Q: The target is a response regulator from Actinomycetes, possibly a single domain of it: MIVDDNVRFLRAAGALLEHEGITVVAVATNSAEALRRAGEFRPDVLLVDIELGQESGLDLTRRLTAAAPAPWSRVILMSAHSEDDFGGLIDASPALGFLAKPRLSGVAIRRLLGDGHGEPG

The starting design is an 89-residue minibinder: PSPGERRRILRELADELARTIDFAIREVKKALREARREGASGEAIRTLENALKTLRRLKRKILADEGTVEEVWMRLIEAMMDKFDALDQ

In silico complex, binder last:
Amino acid sequence: MIVDDNVRFLRAAGALLEHEGITVVAVATNSAEALRRAGEFRPDVLLVDIELGQESGLDLTRRLTAAAPAPWSRVILMSAHSEDDFGGLIDASPALGFLAKPRLSGVAIRRLLGDGHGEPG
Amino acid sequence: PSPGERRRILRELADELARTIDFAIREVKKALREARREGASGEAIRTLENALKTLRRLKRKILADEGTVEEVWMRLIEAMMDKFDALDQ
């Protein structure tokens, strides 16, 4: 599931990630829609933009990971800005990790999820 | 990570990106054919033609190991956004 207030980005990223073997079961442009659709579609992974219009993707991530009855443990934060721009806020987040949007790829997502690529060799 | 491990990781990423660039090229070529058939504006056709040129150059850079692999996704995203914008007109 991808959460971003930029509809142009959602359409483009969704198409490219689907080709890389990541099924995008839902998209959302705000926190309320994201929480509702996460409950409806039950995505395995959520990509959440930190800058979600007037809202905070850090706050949404906290709500998703604390949600009842089934919290979401696989939230990846994303931003057009580098991780350093957020100081320690990302490390303090319950998110699984962070991807700058220019580095968002199927390989990068799978690496953060810890699927079968853990040891190059 | 060791230099050899870093190089292998970058190659795997480059291989996946080359396949994704091929997908994007096919999508833009399809959109371009549709736009020409339907008499789309010259601006829409030029946008699609420029996106195709950019993607082909990007693929050459990846295969020649001549660019930052980390920025390729931004270019892919931009080309796909341009494709959807052109189709919506």

How does it sit on the target?

A: Every structure and binding outcome here is a prediction, with nothing measured. Binder helix 3 lays Trp73, Ile77, Met80 and Met81 across a hydrophobic patch that includes target Phe9, Ala12, Ala13, Leu16 and Leu104. Its acidic side chains pair with target Arg8, Arg11 and Arg103. Alongside, helix 1 covers target His19, Glu20 and Val107. This design is the incumbent until a better one replaces it.

Q: Are arginine in place of Leu76 and tyrosine in place of Phe84 predicted to strengthen or weaken binding?

A: To weaken it greatly. In the incumbent's helix 3, Leu76 grazes target Leu16, and Phe84 rests on target Arg11 and Ala12. The variant has no reliable placement. A charge beside the hydrophobic patch may be costly, but neither substitution is tested alone.

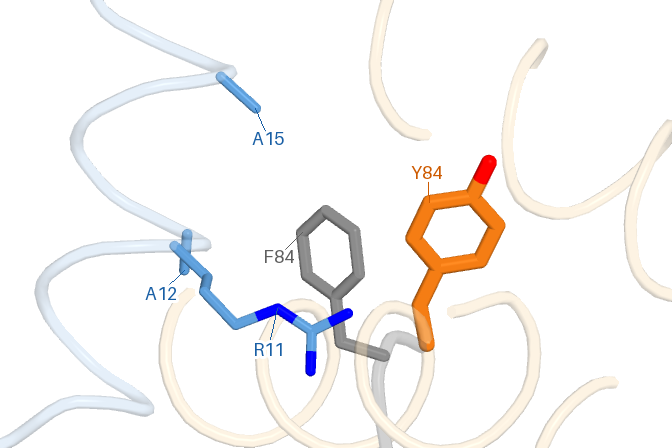
Tyrosine (orange) in place of Phe84 (gray), overlaid on the incumbent's pose, with target Arg11, Ala12 and Ala15 in blue. In every panel, a dashed line is a polar contact in that particular model; the text goes by what most predictions agree on, which may be fewer bonds.

Q: How do arginine in place of Asp82 and asparagine in place of Asp88 change binding?

A: They erode predicted binding severely. These helix 3 aspartates form salt bridges with target Arg8 and Arg11, respectively. No dependable pose emerges, perhaps because the helix end becomes more positive while facing arginines.

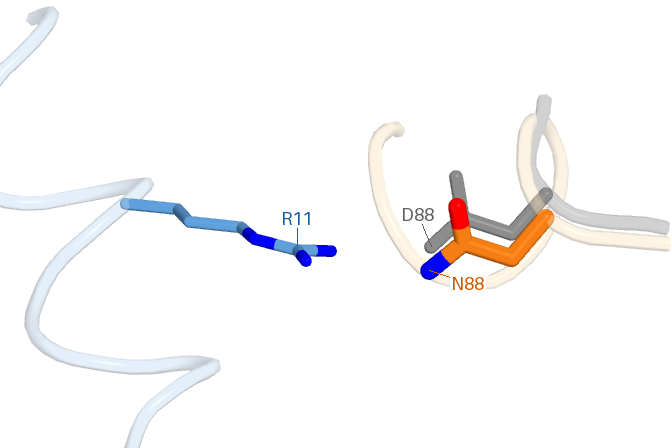
Asparagine in place of Asp88, with target Arg11.

Q: Do serine in place of Thr20, tryptophan in place of Phe23 and phenylalanine in place of Ile77 leave binding intact?

A: No, predicted binding is badly impaired. All three original residues touch target Leu16, and Thr20 also hydrogen-bonds to target Glu20. With both helices altered and the new pose uncertain, no single substitution can be blamed.

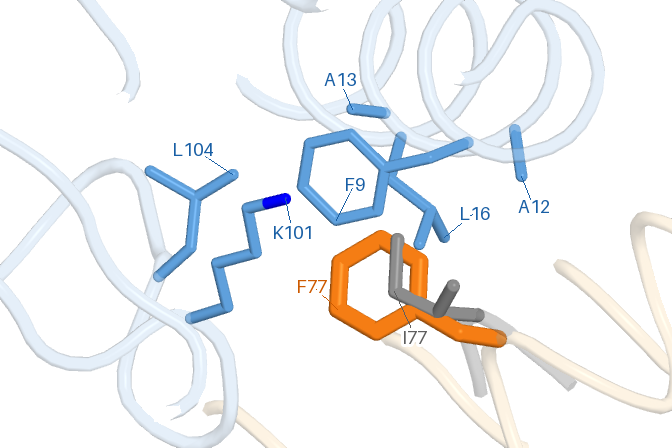
Phenylalanine in place of Ile77, with target Phe9, Ala13, Leu16 and Leu104.

Q: Is binding unchanged with methionine in place of both Leu13 and Glu70?

A: No, predicted binding drops steeply. Leu13 in helix 1 meets target Val107, while Glu70 in helix 3 pairs with target Arg103. Methionine cannot make that salt bridge, which may matter, though the new contacts are unresolved.

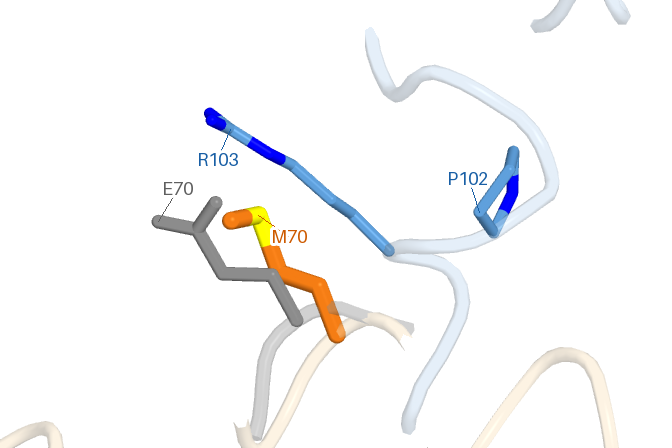
Methionine in place of Glu70, with target Pro102 and Arg103.

Q: Would a design with tryptophan in place of Phe23, phenylalanine in place of Ile77 and leucine in place of Phe84 bind less well than the incumbent?

A: Yes, far less well in the prediction. The original side chains line one target helix, from Phe9 to His19. The replacements are also hydrophobic, yet yield no convincing pose, suggesting that shape matters somewhere in this set.

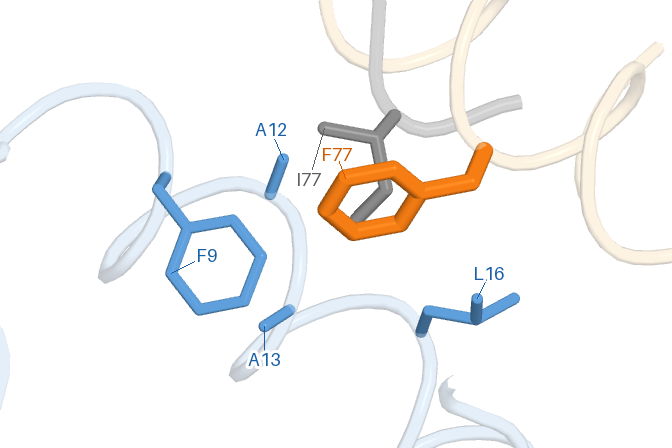
Phenylalanine in place of Ile77, with target Phe9, Ala12, Ala13 and Leu16.

Q: Do serine in place of Trp73 and tyrosine in place of Met74 strengthen or weaken binding?

A: They are predicted to weaken it. Trp73 lies against target Leu16, Leu17 and Ser105 and hydrogen-bonds to target Glu20 and the Leu104 backbone. Serine trades all this for a hydrogen bond to the backbone of target Pro102. Tyr74 rests on that proline just as methionine does, so the lost reach at position 73 is the likelier cause.

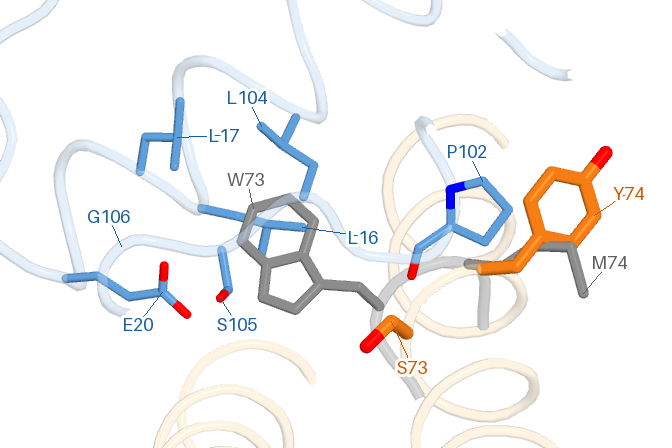
Serine in place of Trp73 and tyrosine in place of Met74, with target Leu16, Glu20, Pro102 and Leu104.

Q: What happens with tyrosine in place of both binder Arg8 and Phe23, and isoleucine in place of Asp85?

A: Predicted binding erodes sharply. Binder Arg8 only brushes target Pro120, whereas Phe23 covers target Leu16 and His19, and Asp85 pairs with target Arg8. Without a trustworthy new pose, the cause stays open.

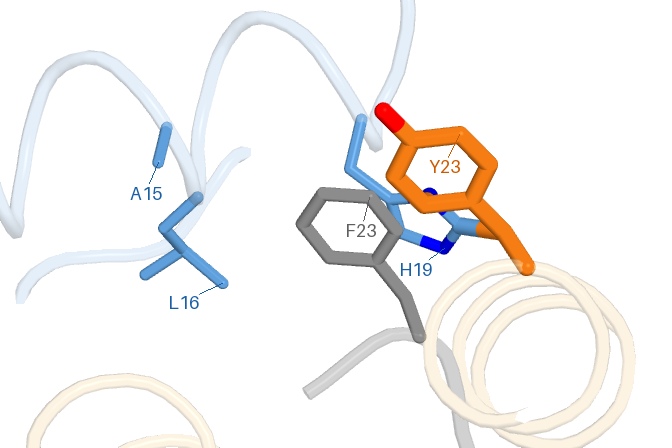
Tyrosine in place of Phe23, with target Ala15, Leu16 and His19.

Q: Does binding stay intact with asparagine in place of Phe23 and glutamate in place of Asp88?

A: No, modelled binding suffers heavily, and the pose is uncertain. Glutamate keeps the charge that pairs with target Arg11, so suspicion falls more on asparagine, a small, polar stand-in for a ring against target Leu16.

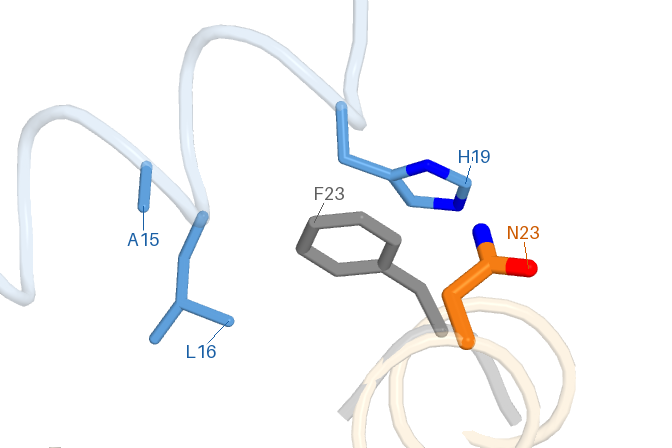
Asparagine in place of Phe23, overlaid on the incumbent's pose, with target Ala15, Leu16 and His19.

Q: Would lysine in place of Arg26, glutamine in place of Met80 and asparagine in place of Asp85 make a weaker binder than the incumbent?

A: Yes, a much weaker one is predicted. Arg26 in helix 1 skims target His19, Met80 sits on target Ala12 and Leu16, and Asp85 pairs with target Arg8. A polar amide may suit Met80's nonpolar site poorly, but there is no reliable pose to confirm it.

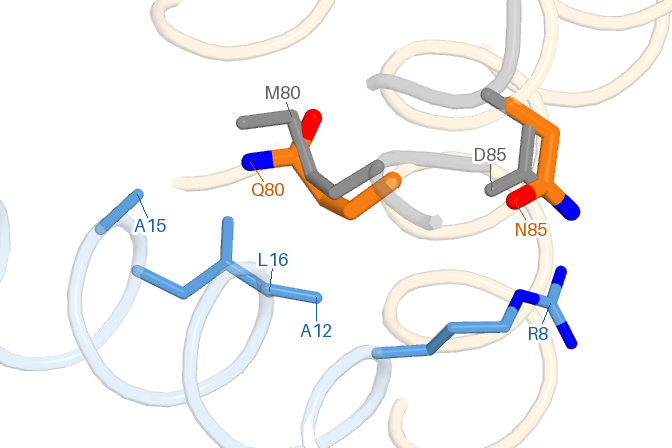
Glutamine in place of Met80 and asparagine in place of Asp85, overlaid on the incumbent's pose, with target Arg8, Ala12 and Leu16.

Q: Are serine in place of Glu16 and isoleucine in place of binder Leu17 expected to strengthen or weaken binding?

A: Neither; predicted binding is about the same, and the incumbent stays. Serine gives up helix 1's salt bridge to target Arg110 and hydrogen bond to the target Val107 backbone. It also removes a negative charge near target Glu20, which may compensate. Position 17 grazes that glutamate either way.

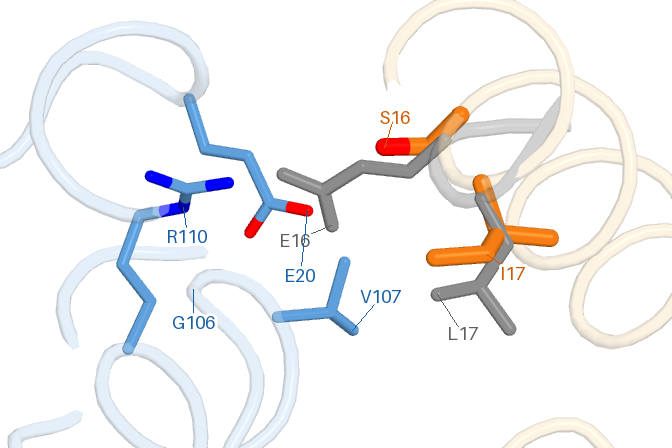
Serine in place of Glu16 and isoleucine in place of Leu17, with target Glu20, Val107 and Arg110.

Q: How is binding affected by tryptophan in place of Glu5, valine in place of Leu13 and arginine in place of Glu16?

A: It is predicted to erode. Along helix 1, Glu5 has no steady partner, while Leu13 and Glu16 meet target Val107. Valine may fall short, or arginine may repel target Arg110, but the variant cannot be placed with confidence.

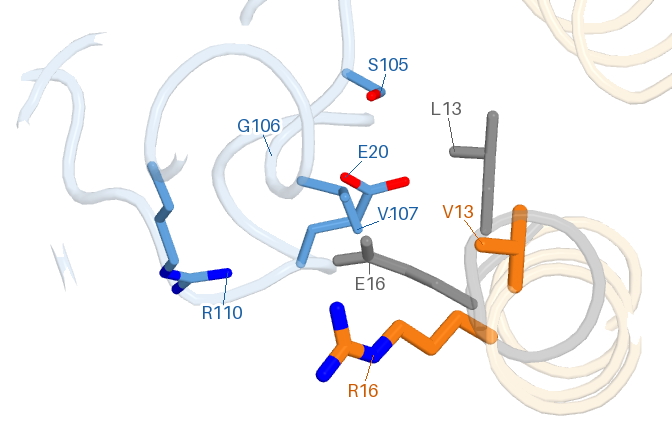
Arginine in place of Glu16 and valine in place of Leu13, with target Glu20, Val107 and Arg110.

Q: Do histidine in place of Thr20, tyrosine in place of Phe23 and valine in place of Glu71 leave binding intact?

A: No, computed binding is severely impaired, with no clear pose. Glu71 in helix 3 hardly reaches target Pro102, so the larger side chains at 20 and 23, positions that face target Leu16 and His19, seem likelier causes.

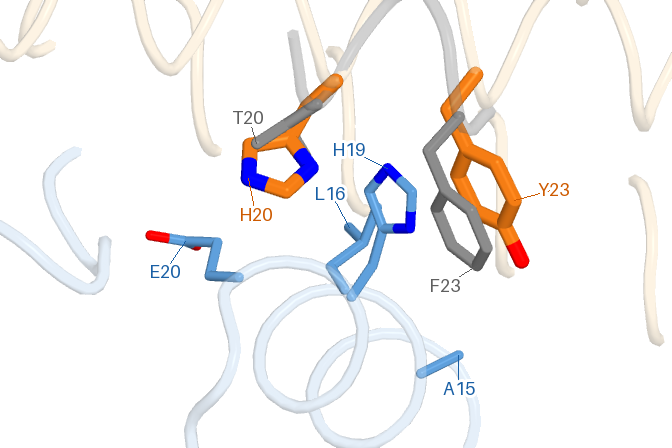
Histidine in place of Thr20 and tyrosine in place of Phe23, with target Leu16, His19 and Glu20.

Q: Is binding unchanged with aspartate in place of Glu16, asparagine in place of Arg19 and arginine in place of Glu71?

A: No, predicted binding goes down. The shorter Asp16 still touches target Val107 but loses the bonds to its backbone and to target Arg110. Asn19 turns a glancing contact with target His19 into a backbone hydrogen bond, position 71 still skims target Pro102, and Met74 gains target Lys101. These gains apparently fail to compensate.

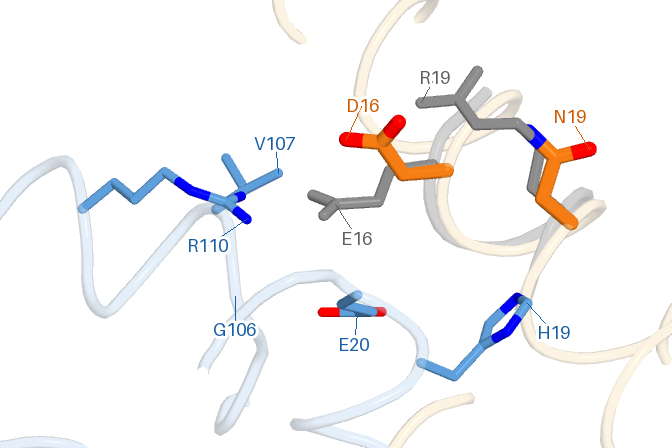
Aspartate in place of Glu16 and asparagine in place of Arg19, with target His19, Val107 and Arg110.

Q: Would a design with isoleucine in place of binder Arg8, histidine in place of Thr20 and glutamine in place of Asp85 bind less well than the incumbent?

A: Yes, it is expected to bind far less well. Binder Arg8 is peripheral, and glutamine removes the charge facing target Arg8. Histidine may be too bulky where threonine fits among target Leu16, His19 and Glu20, though the new contacts are unknown.

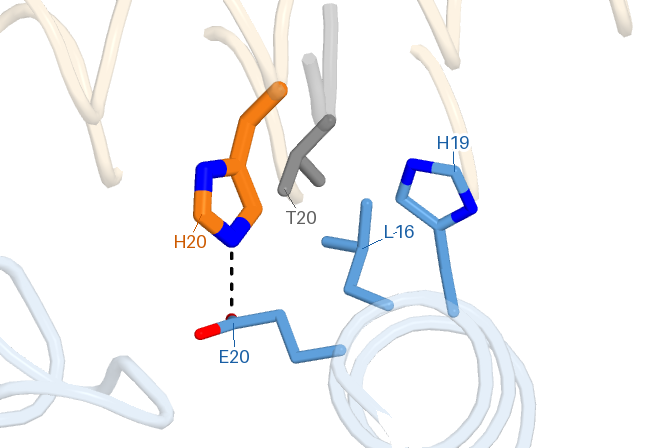
Histidine in place of Thr20, with target Leu16, His19 and Glu20.

Q: Do leucine in place of Phe23 and lysine in place of both Ile77 and Asp85 strengthen or weaken binding?

A: They are predicted to weaken it greatly, leaving no credible pose. In the incumbent's arrangement, Lys77 would bury a charge against target Phe9, Ala13 and Leu16, and Lys85 would face target Arg8. Either could hurt, as could losing the ring at 23.

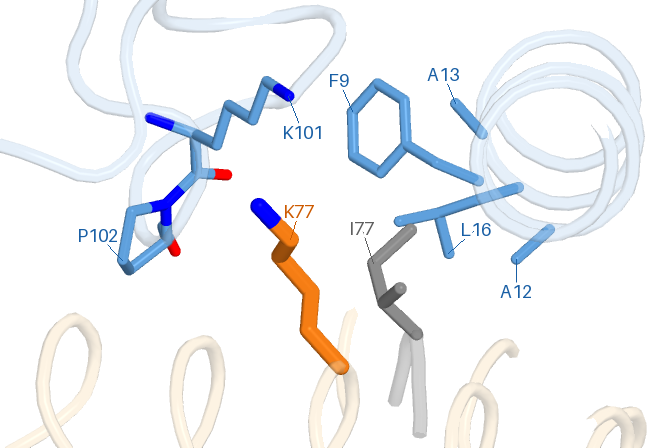
Lysine in place of Ile77, with target Phe9, Ala13 and Leu16.

Q: How do arginine in place of Trp73 and glutamate in place of Asp82 change binding?

A: They boost predicted binding greatly, and both carry forward in the new incumbent. Arg73 gives up tryptophan's packing against target Leu16 and Leu17, but keeps the hydrogen bond to the target Leu104 backbone and forms a salt bridge with target Glu20. Glu82 loses the salt bridge to target Arg8. In helix 1, Glu12 now meets target Val107, and Glu16 adds hydrogen bonds to target Ser105 and the Gly106 backbone. A positive partner for target Glu20, which lies near binder Glu16, plausibly explains the gain, although the two substitutions are not separated.

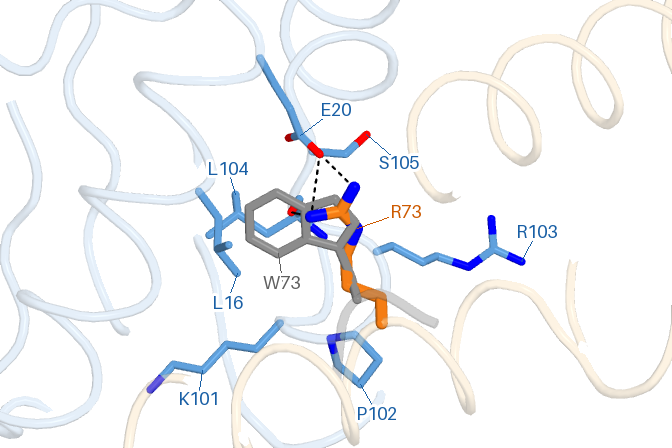
Arginine in place of Trp73, with target Glu20, Pro102, Leu104 and Ser105.

Q: Do lysine in place of Leu63, phenylalanine in place of Ile77 and methionine in place of Asp85 leave binding intact?

A: Yes, and predicted binding improves, so all three are kept. In this incumbent, Ile77 packs only against target Phe9, while the larger phenylalanine also reaches target Ala13, Leu16 and Leu104. Met85 lies along target Arg8 without the salt bridge, and loop position 63 has no steady contact either way. Elsewhere, Glu66 pairs with target Arg103 and Met74 meets target Lys101, while Arg73 loses its bond to target Leu104 and Phe84 leaves target Ala15.

Fuller hydrophobic packing may contribute. Phe77 also appears in two much poorer designs, both with Trp23 and Trp73, so its value may depend on the residues around it.

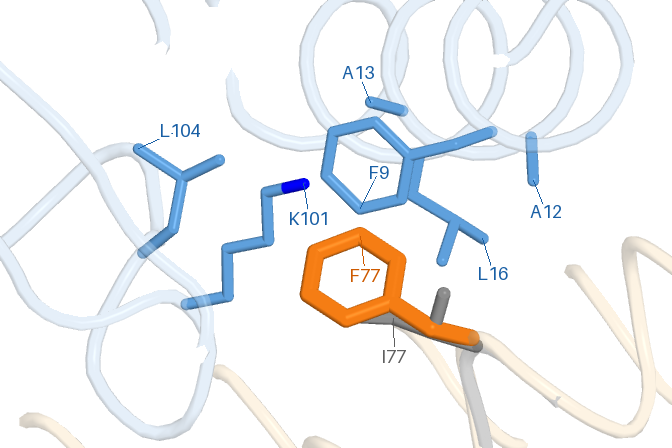
Phenylalanine in place of Ile77, with target Phe9, Ala13, Leu16 and Leu104.

Q: Which design is best overall?

A: The one carrying Lys63, Arg73, Phe77, Glu82 and Met85, predicted to bind far better than the start: PSPGERRRILRELADELARTIDFAIREVKKALREARREGASGEAIRTLENALKTLRRLKRKIKADEGTVEEVRMRLFEAMMEKFMALDQ

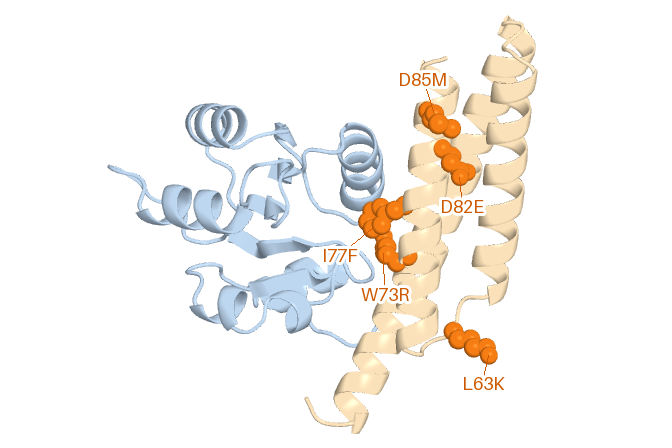
The final complex, with the target pale blue, the binder pale orange and side chains that differ from the start as orange spheres.

Q: What does this target want from a binder?

A: The predictions favor a hydrophobic stripe on helix 3, with Phe77, Met80, Met81 and Phe84 covering the patch around target Phe9, Ala12 and Leu16. Beside it, they favor a small hydrogen-bonding Thr20 and an aromatic Phe23 on helix 1, with Leu13 on target Val107.

Around that core, they favor complementary charges: a long, positive side chain at 73 for target Glu20, and acids at 66 and 70 for target Arg103 and at 88 for target Arg11. The salt bridges from 82 and 85 appear dispensable, as does that from 16 in the starting design.

Designs fare worse with charged or polar residues at 76, 77 or 80, positive charges facing the target's arginines, a short side chain at 73, or any tested replacement of Thr20 or Phe23. Because the substitutions always come in groups, each of these preferences is an inference.